Mutating a minibinder against a phasin

The target, a TIGR01841 family phasin from Phyllobacteriaceae: MMQSFEDTNKLGKEYMDSGLTSAAALSKGFQAIAVETTEFSKKSFETATAAVEKLVAAKSLDTAIEVQSDYAKQAYEAFVAEATKLSDLYADLVKDAYKPFESVVSKTV

The starting minibinder, 70 residues long: MEIIKELLKKLRRSQSEIIDKAEEILKGGGDPEDQIESTIDLIELAFGSEGLLNILITAILIDFIRRDSS

Modelled complex:
Amino acid sequence: MMQSFEDTNKLGKEYMDSGLTSAAALSKGFQAIAVETTEFSKKSFETATAAVEKLVAAKSLDTAIEVQSDYAKQAYEAFVAEATKLSDLYADLVKDAYKPFESVVSKTV
Amino acid sequence: MEIIKELLKKLRRSQSEIIDKAEEILKGGGDPEDQIESTIDLIELAFGSEGLLNILITAILIDFIRRDSS
């Protein structure tokens, strides 16, 4: 009799503890995305700066078009890579946020 | 030339906003809904800034073509 009441109370506490751990995981996940996104912006500026320097130094139209074409290719590849990295970080965030509840859900099934 | 100047102004503003938003997120704490909103805003700022860089490079090429064709 008392065991059933105590089991319910214990499960409620475990659910609350899982929520606190999940909130911490969310915060860390958002921070990881912020770091990665800021690095992407920094790299994008560096790549664009290099392209501008090459355009300013270009002595022919053919060279200038090649510089712009190479930049566009690099920018597209960097965009795809960044989208992939952010998708992975989001997946990790969801997984890590859900992980604390796995033992609680397991006990109720 | 004025288009390039305007793009550089937008890029400078965007960089300041990216830094400010990233600092908000790195402080941690606060309401999870605010953290989500800030993270989405940061991603939008970063990809928008990358788009402005592409437009800037294109604008510089067009300016090159105009001067070369004169």

The site is a long, mostly helical and largely nonpolar stretch of the target, running from L26 to L86. The binder lays its second helix along it, with help from the end of its first. Every structure and outcome here is a computer prediction, and none is a laboratory measurement. Each variant is built on the current lead, the best design so far, and compared with it.

We begin with A46Q, which our model suggests greatly hinders recognition of the target. In the binder's second helix, A46 only grazes target T37 and F40. Glutamine packs against both, but binder I43 loses target I33, and binder F47 loses F40 and E82. A longer, polar side chain may crowd this spot and unsettle its neighbors. We keep alanine.

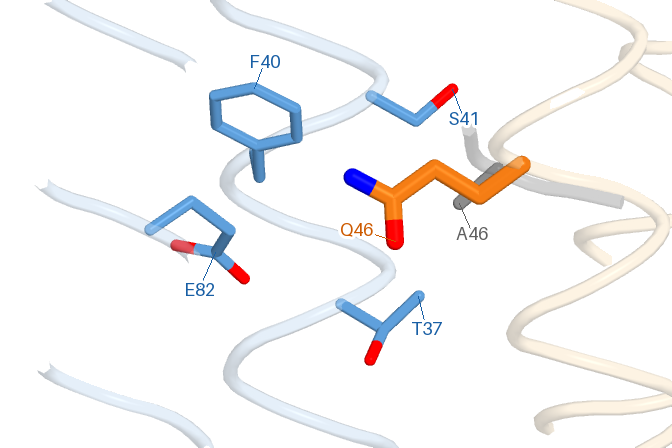
A46Q near target T37, F40, S41 and E82, with the old side chain gray, the new one orange and target residues blue. In every panel, a dashed line is a polar contact in that particular model; some don't hold up in repeat predictions, and the text doesn't count them.

For this binder, I25V/I60V is predicted to hinder binding. Position 25, in the first helix, reaches target F30 and A34 with either side chain. Position 60, in the second, keeps target L55 but loses V52. That lost nonpolar contact is a plausible cause, though the pair cannot tell us which mutation matters. Both are dropped.

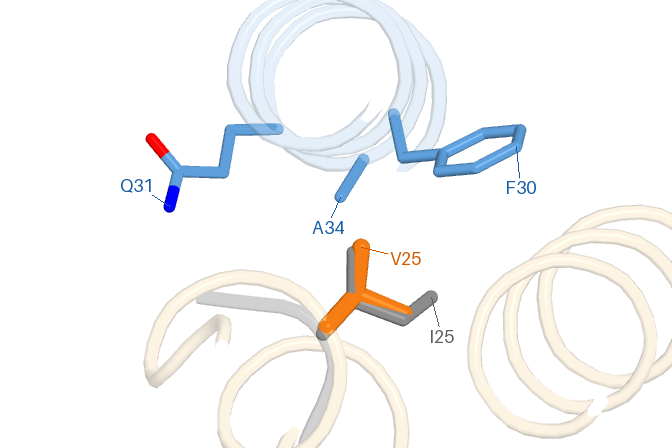
I25V beside target F30, Q31 and A34.

Owing to I36A, the modelled complex strengthens. Alanine, early in the second helix, still rests on target F30, and binder Q35 gains a contact with target S27. The helix may settle a little differently here, but the contacts offer only a partial explanation. I36A becomes the current lead.

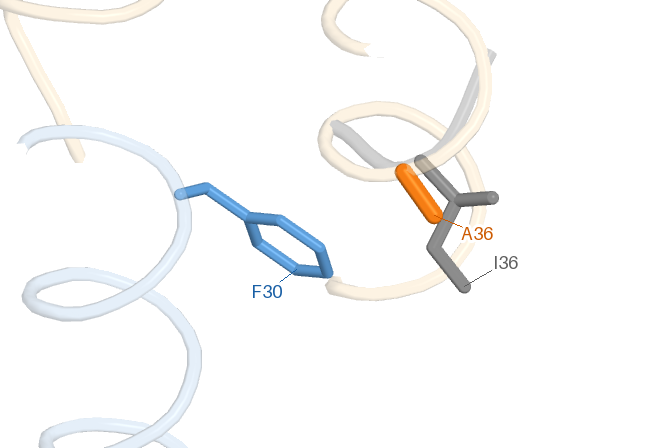
I36A beside target F30.

Our model suggests that P32I does not affect recognition of the target. At the start of the second helix, proline touches target L26, while isoleucine also reaches A23 and S27. Binder I25 gains target Q31 and binder N54 hydrogen-bonds to target Y71, but the backbone of binder L26 loses its hydrogen bond to Q31. Gains and losses may cancel, and proline stays.

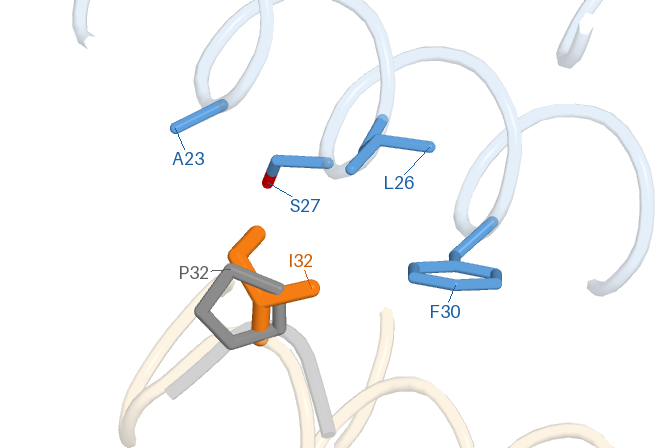
P32I with target A23, L26, S27 and F30.

For this binder, F47L is computed to be binding-neutral. Midway along the second helix, the phenylalanine ring spans target F40, F79, E82 and L86. Leucine keeps only F79, and binder I43 loses target I33 and L86. The contacts do not explain why so much loss is tolerated. The lead retains F47.

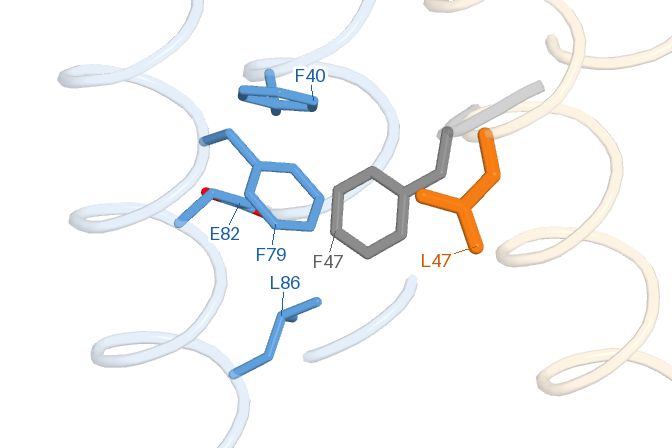
F47L among target F40, F79, E82 and L86.

With I18N, the predicted complex weakens sharply. I18, in the first helix, only brushes target S41, and with asparagine the model cannot place the binder with confidence, so we have no new contacts to compare. Perhaps isoleucine supports the binder's own fold, a job that suits polar asparagine poorly. We keep I18.

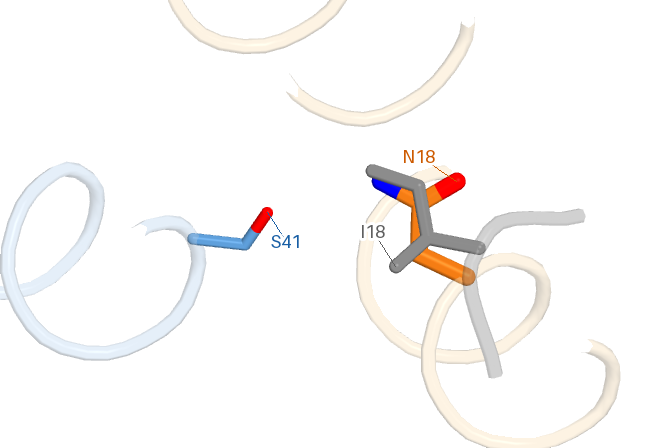
I18N near target S41.

The model indicates that F64H leaves recognition about the same. Late in the second helix, F64 lies against target A58, S60, L61 and A64, around a loop. The smaller, more polar histidine makes only glancing contact with L55, A58 and A64. Close packing here may therefore be dispensable, but the lead is unchanged.

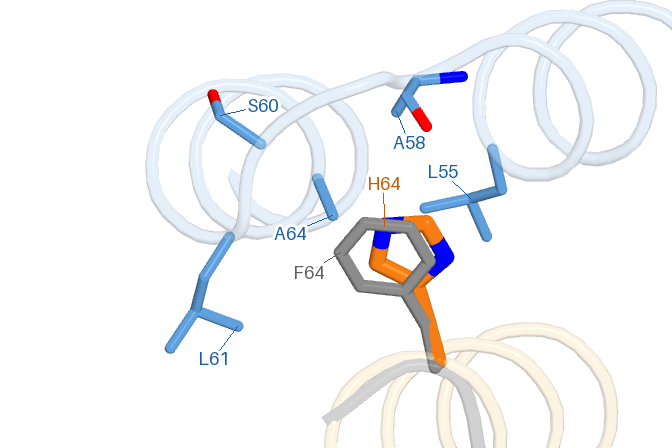
F64H with target L55, A58, S60, L61 and A64.

The pair E50F/I57V, both in the second helix, is predicted to help binding. Glutamate 50 touches only target F40, whereas phenylalanine also reaches A75 and F79, and an aromatic ring should suit that nonpolar patch better than a charge. Valine 57 keeps target A48, A51 and Y71 but gives up V52. Binder N54 now packs against Y71 and hydrogen-bonds to it, while binder I43 loses target L86. This variant alone cannot divide the credit, and both mutations join I36A in the current lead.

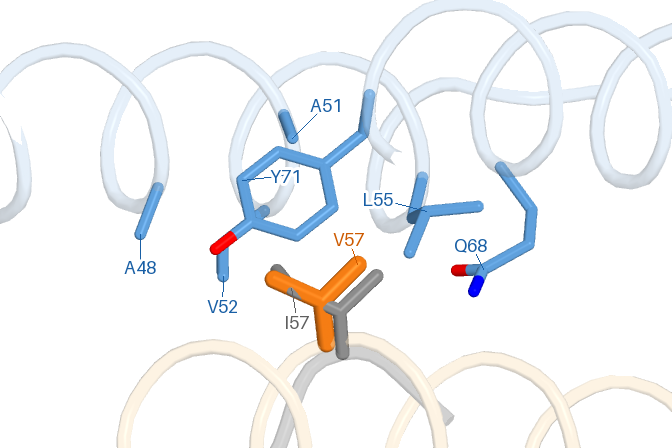
I57V with target A48, A51, V52, L55, Q68 and Y71.

Owing to V57A/I65L, the computed complex weakens. Alanine 57 keeps target Y71 but no longer reaches A48 or A51. Near the end of the helix, position 65 touches target L61 either way. An underfilled space at 57 is a reasonable guess, although I65L could also contribute. Neither is kept.

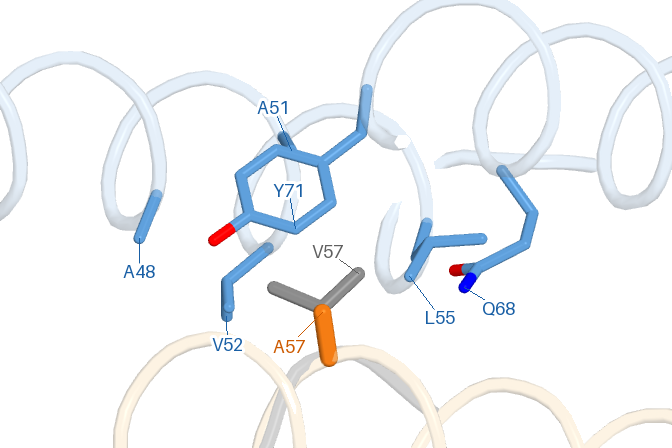
V57A with target A48, A51, V52, L55, Q68 and Y71.

Our model suggests that S49H has no real effect on recognition. This second-helix serine skims target S41, and histidine skims both S41 and F45, while binder P32 loses target L26. Neither side chain engages firmly, which may explain the indifference. Serine stays.

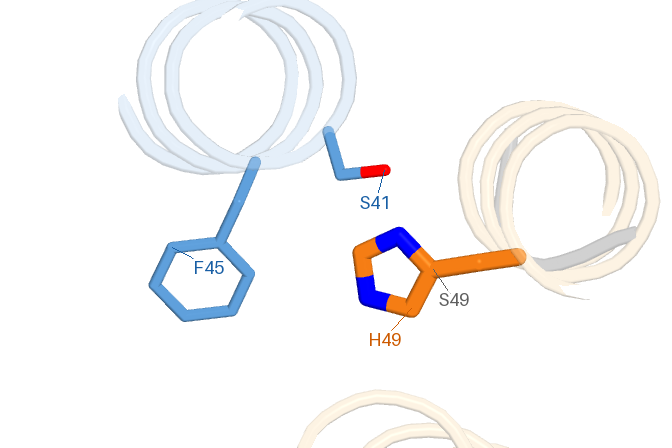
S49H near target S41 and F45.

On the current lead, P32I is predicted to be binding-neutral. Isoleucine again adds target A23 and S27 to its contact with L26, and binder I25 gains target Q31. This time no hydrogen bond is lost, so extra packing at this edge seems simply to count for little. We keep proline.

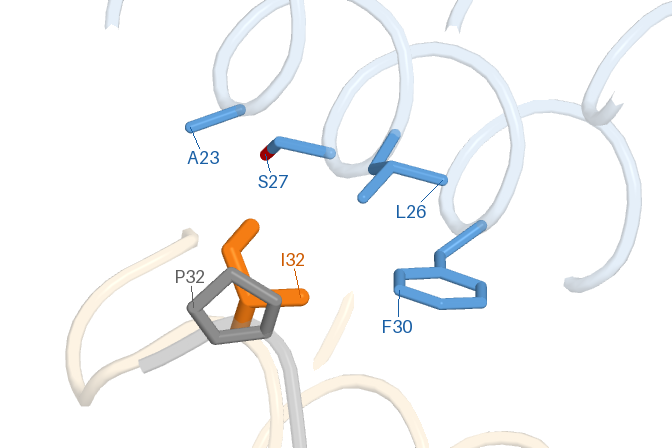
P32I with target A23, L26, S27 and F30.

With G29D, the modelled complex holds as before. In the loop between the binder's helices, neither glycine nor aspartate makes lasting contact with the target, so the charge probably faces solvent. The backbone hydrogen bond from binder L26 to target Q31 disappears at no evident cost. Glycine remains.

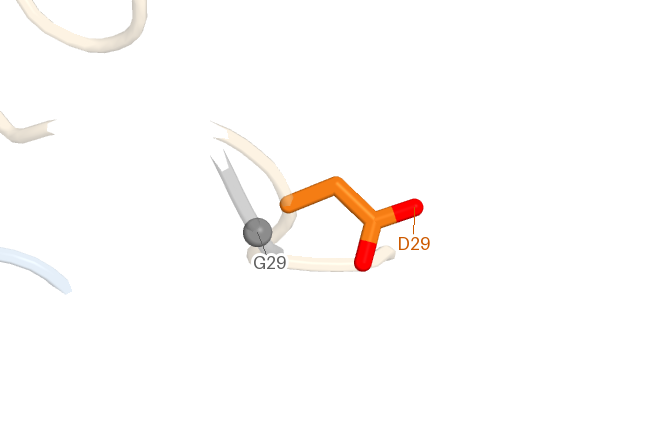
G29D, with no target residue near enough to be drawn.

In the model, L61M does not alter recognition. Binder L61, in the second helix, contacts target L55, A64 and Q68. Flexible methionine keeps these and adds target I65, while the binder's own I65 loses target L61. This looks like an even trade between similar nonpolar side chains, and leucine stays.

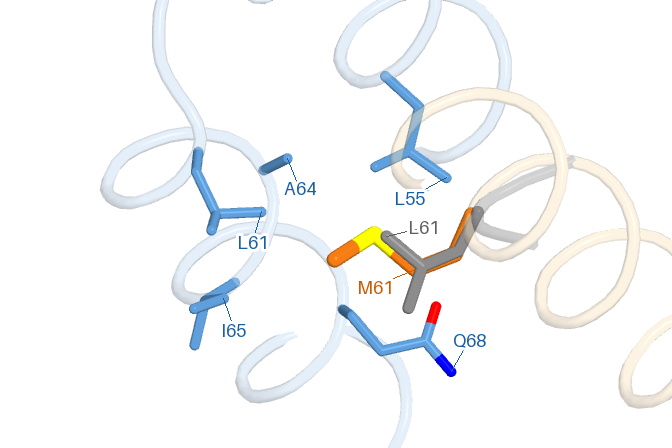
L61M with target L55, L61, A64, I65 and Q68.

For this binder, V57I is expected to be binding-neutral. The restored isoleucine touches target A48 and Y71 but not A51, and binder L11 gains target F45. Since either branched residue serves alongside F50, the earlier gain from E50F/I57V most likely comes from E50F. The lead keeps valine.

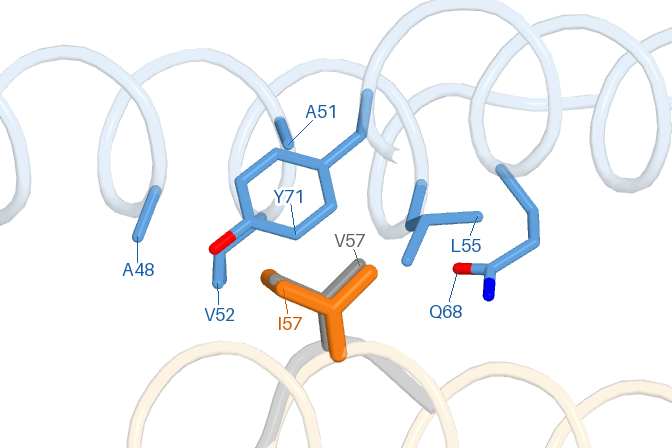
V57I with target A48, A51, V52, L55, Q68 and Y71.

With A36F, the predicted complex is about as strong as before. Phenylalanine, like alanine, touches target F30, and no other contact changes. So a large ring fits, and the benefit of I36A cannot be put down to size alone. Perhaps isoleucine's branching next to the backbone suits this helical position less well. Alanine stays.

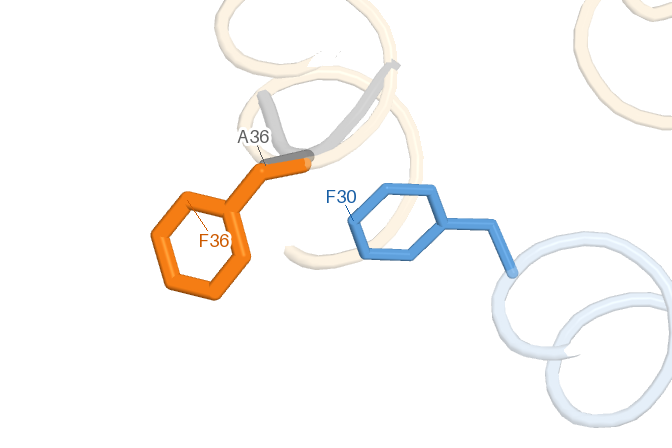
A36F beside target F30.

Our model suggests that I25V on its own does not affect recognition. Valine keeps target F30 and A34. Binder L11 gains target F45 and binder L26 gains A34, while binder P32 loses target L26. This points to I60V as the costly half of the earlier pair, though the lead has changed since then. We keep I25.

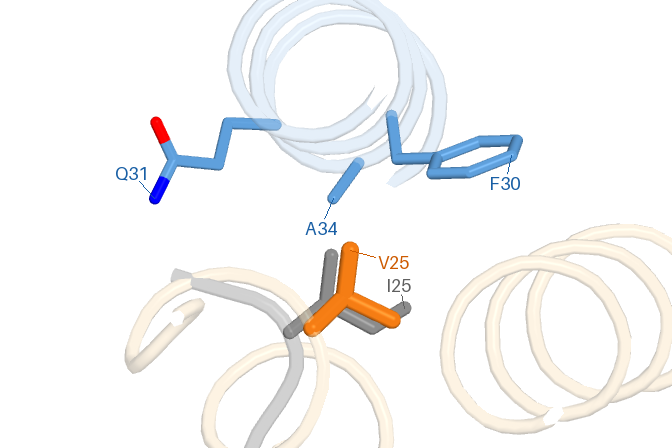
I25V beside target F30, Q31 and A34.

The best design overall is I36A/E50F/I57V. It is predicted to bind far better than the start, and its interface is modelled with confidence.

Its sequence: MEIIKELLKKLRRSQSEIIDKAEEILKGGGDPEDQAESTIDLIELAFGSFGLLNILVTAILIDFIRRDSS

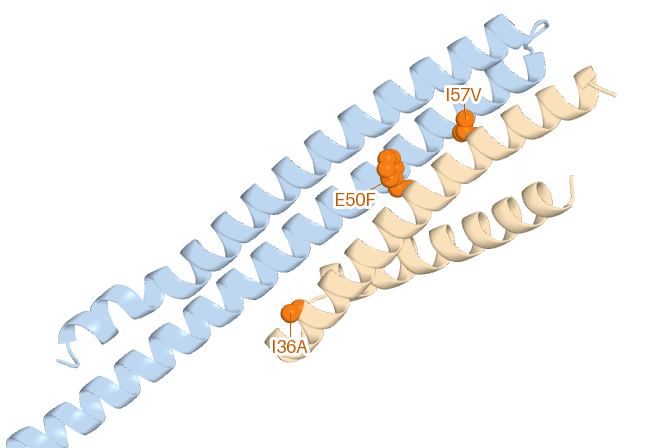
The whole final complex, with the target pale blue, the binder pale orange and the side chains that differ from the start as orange spheres.

So what does this target want? The predictions favor a long helix with a mostly nonpolar face. At one end, binder I25, A36 and T39 gather around target F30. Alanine or phenylalanine is preferred to isoleucine at 36, and valine can serve at 25. In the middle, the model favors phenylalanine over glutamate at 50, against target F40, A75 and F79, beside phenylalanine or leucine at 47. Farther along, it favors valine or isoleucine at 57 by target A48 and Y71, isoleucine at 60 reaching V52 and L55, and leucine or methionine at 61. Binder Q35, N54 and T58 add modelled hydrogen bonds to target S27, Y71 and Q68, though none of the three is tested by mutation.

The predictions argue most strongly against glutamine in place of the small A46 and asparagine in place of the nonpolar I18, even though both original residues scarcely meet the target. Less certainly, they discourage trimming 57 to alanine or 60 to valine. The mutations tried at 29, 32, 49 and 64 make little predicted difference, so the model favors attention to the nonpolar center over extra contacts at the edges.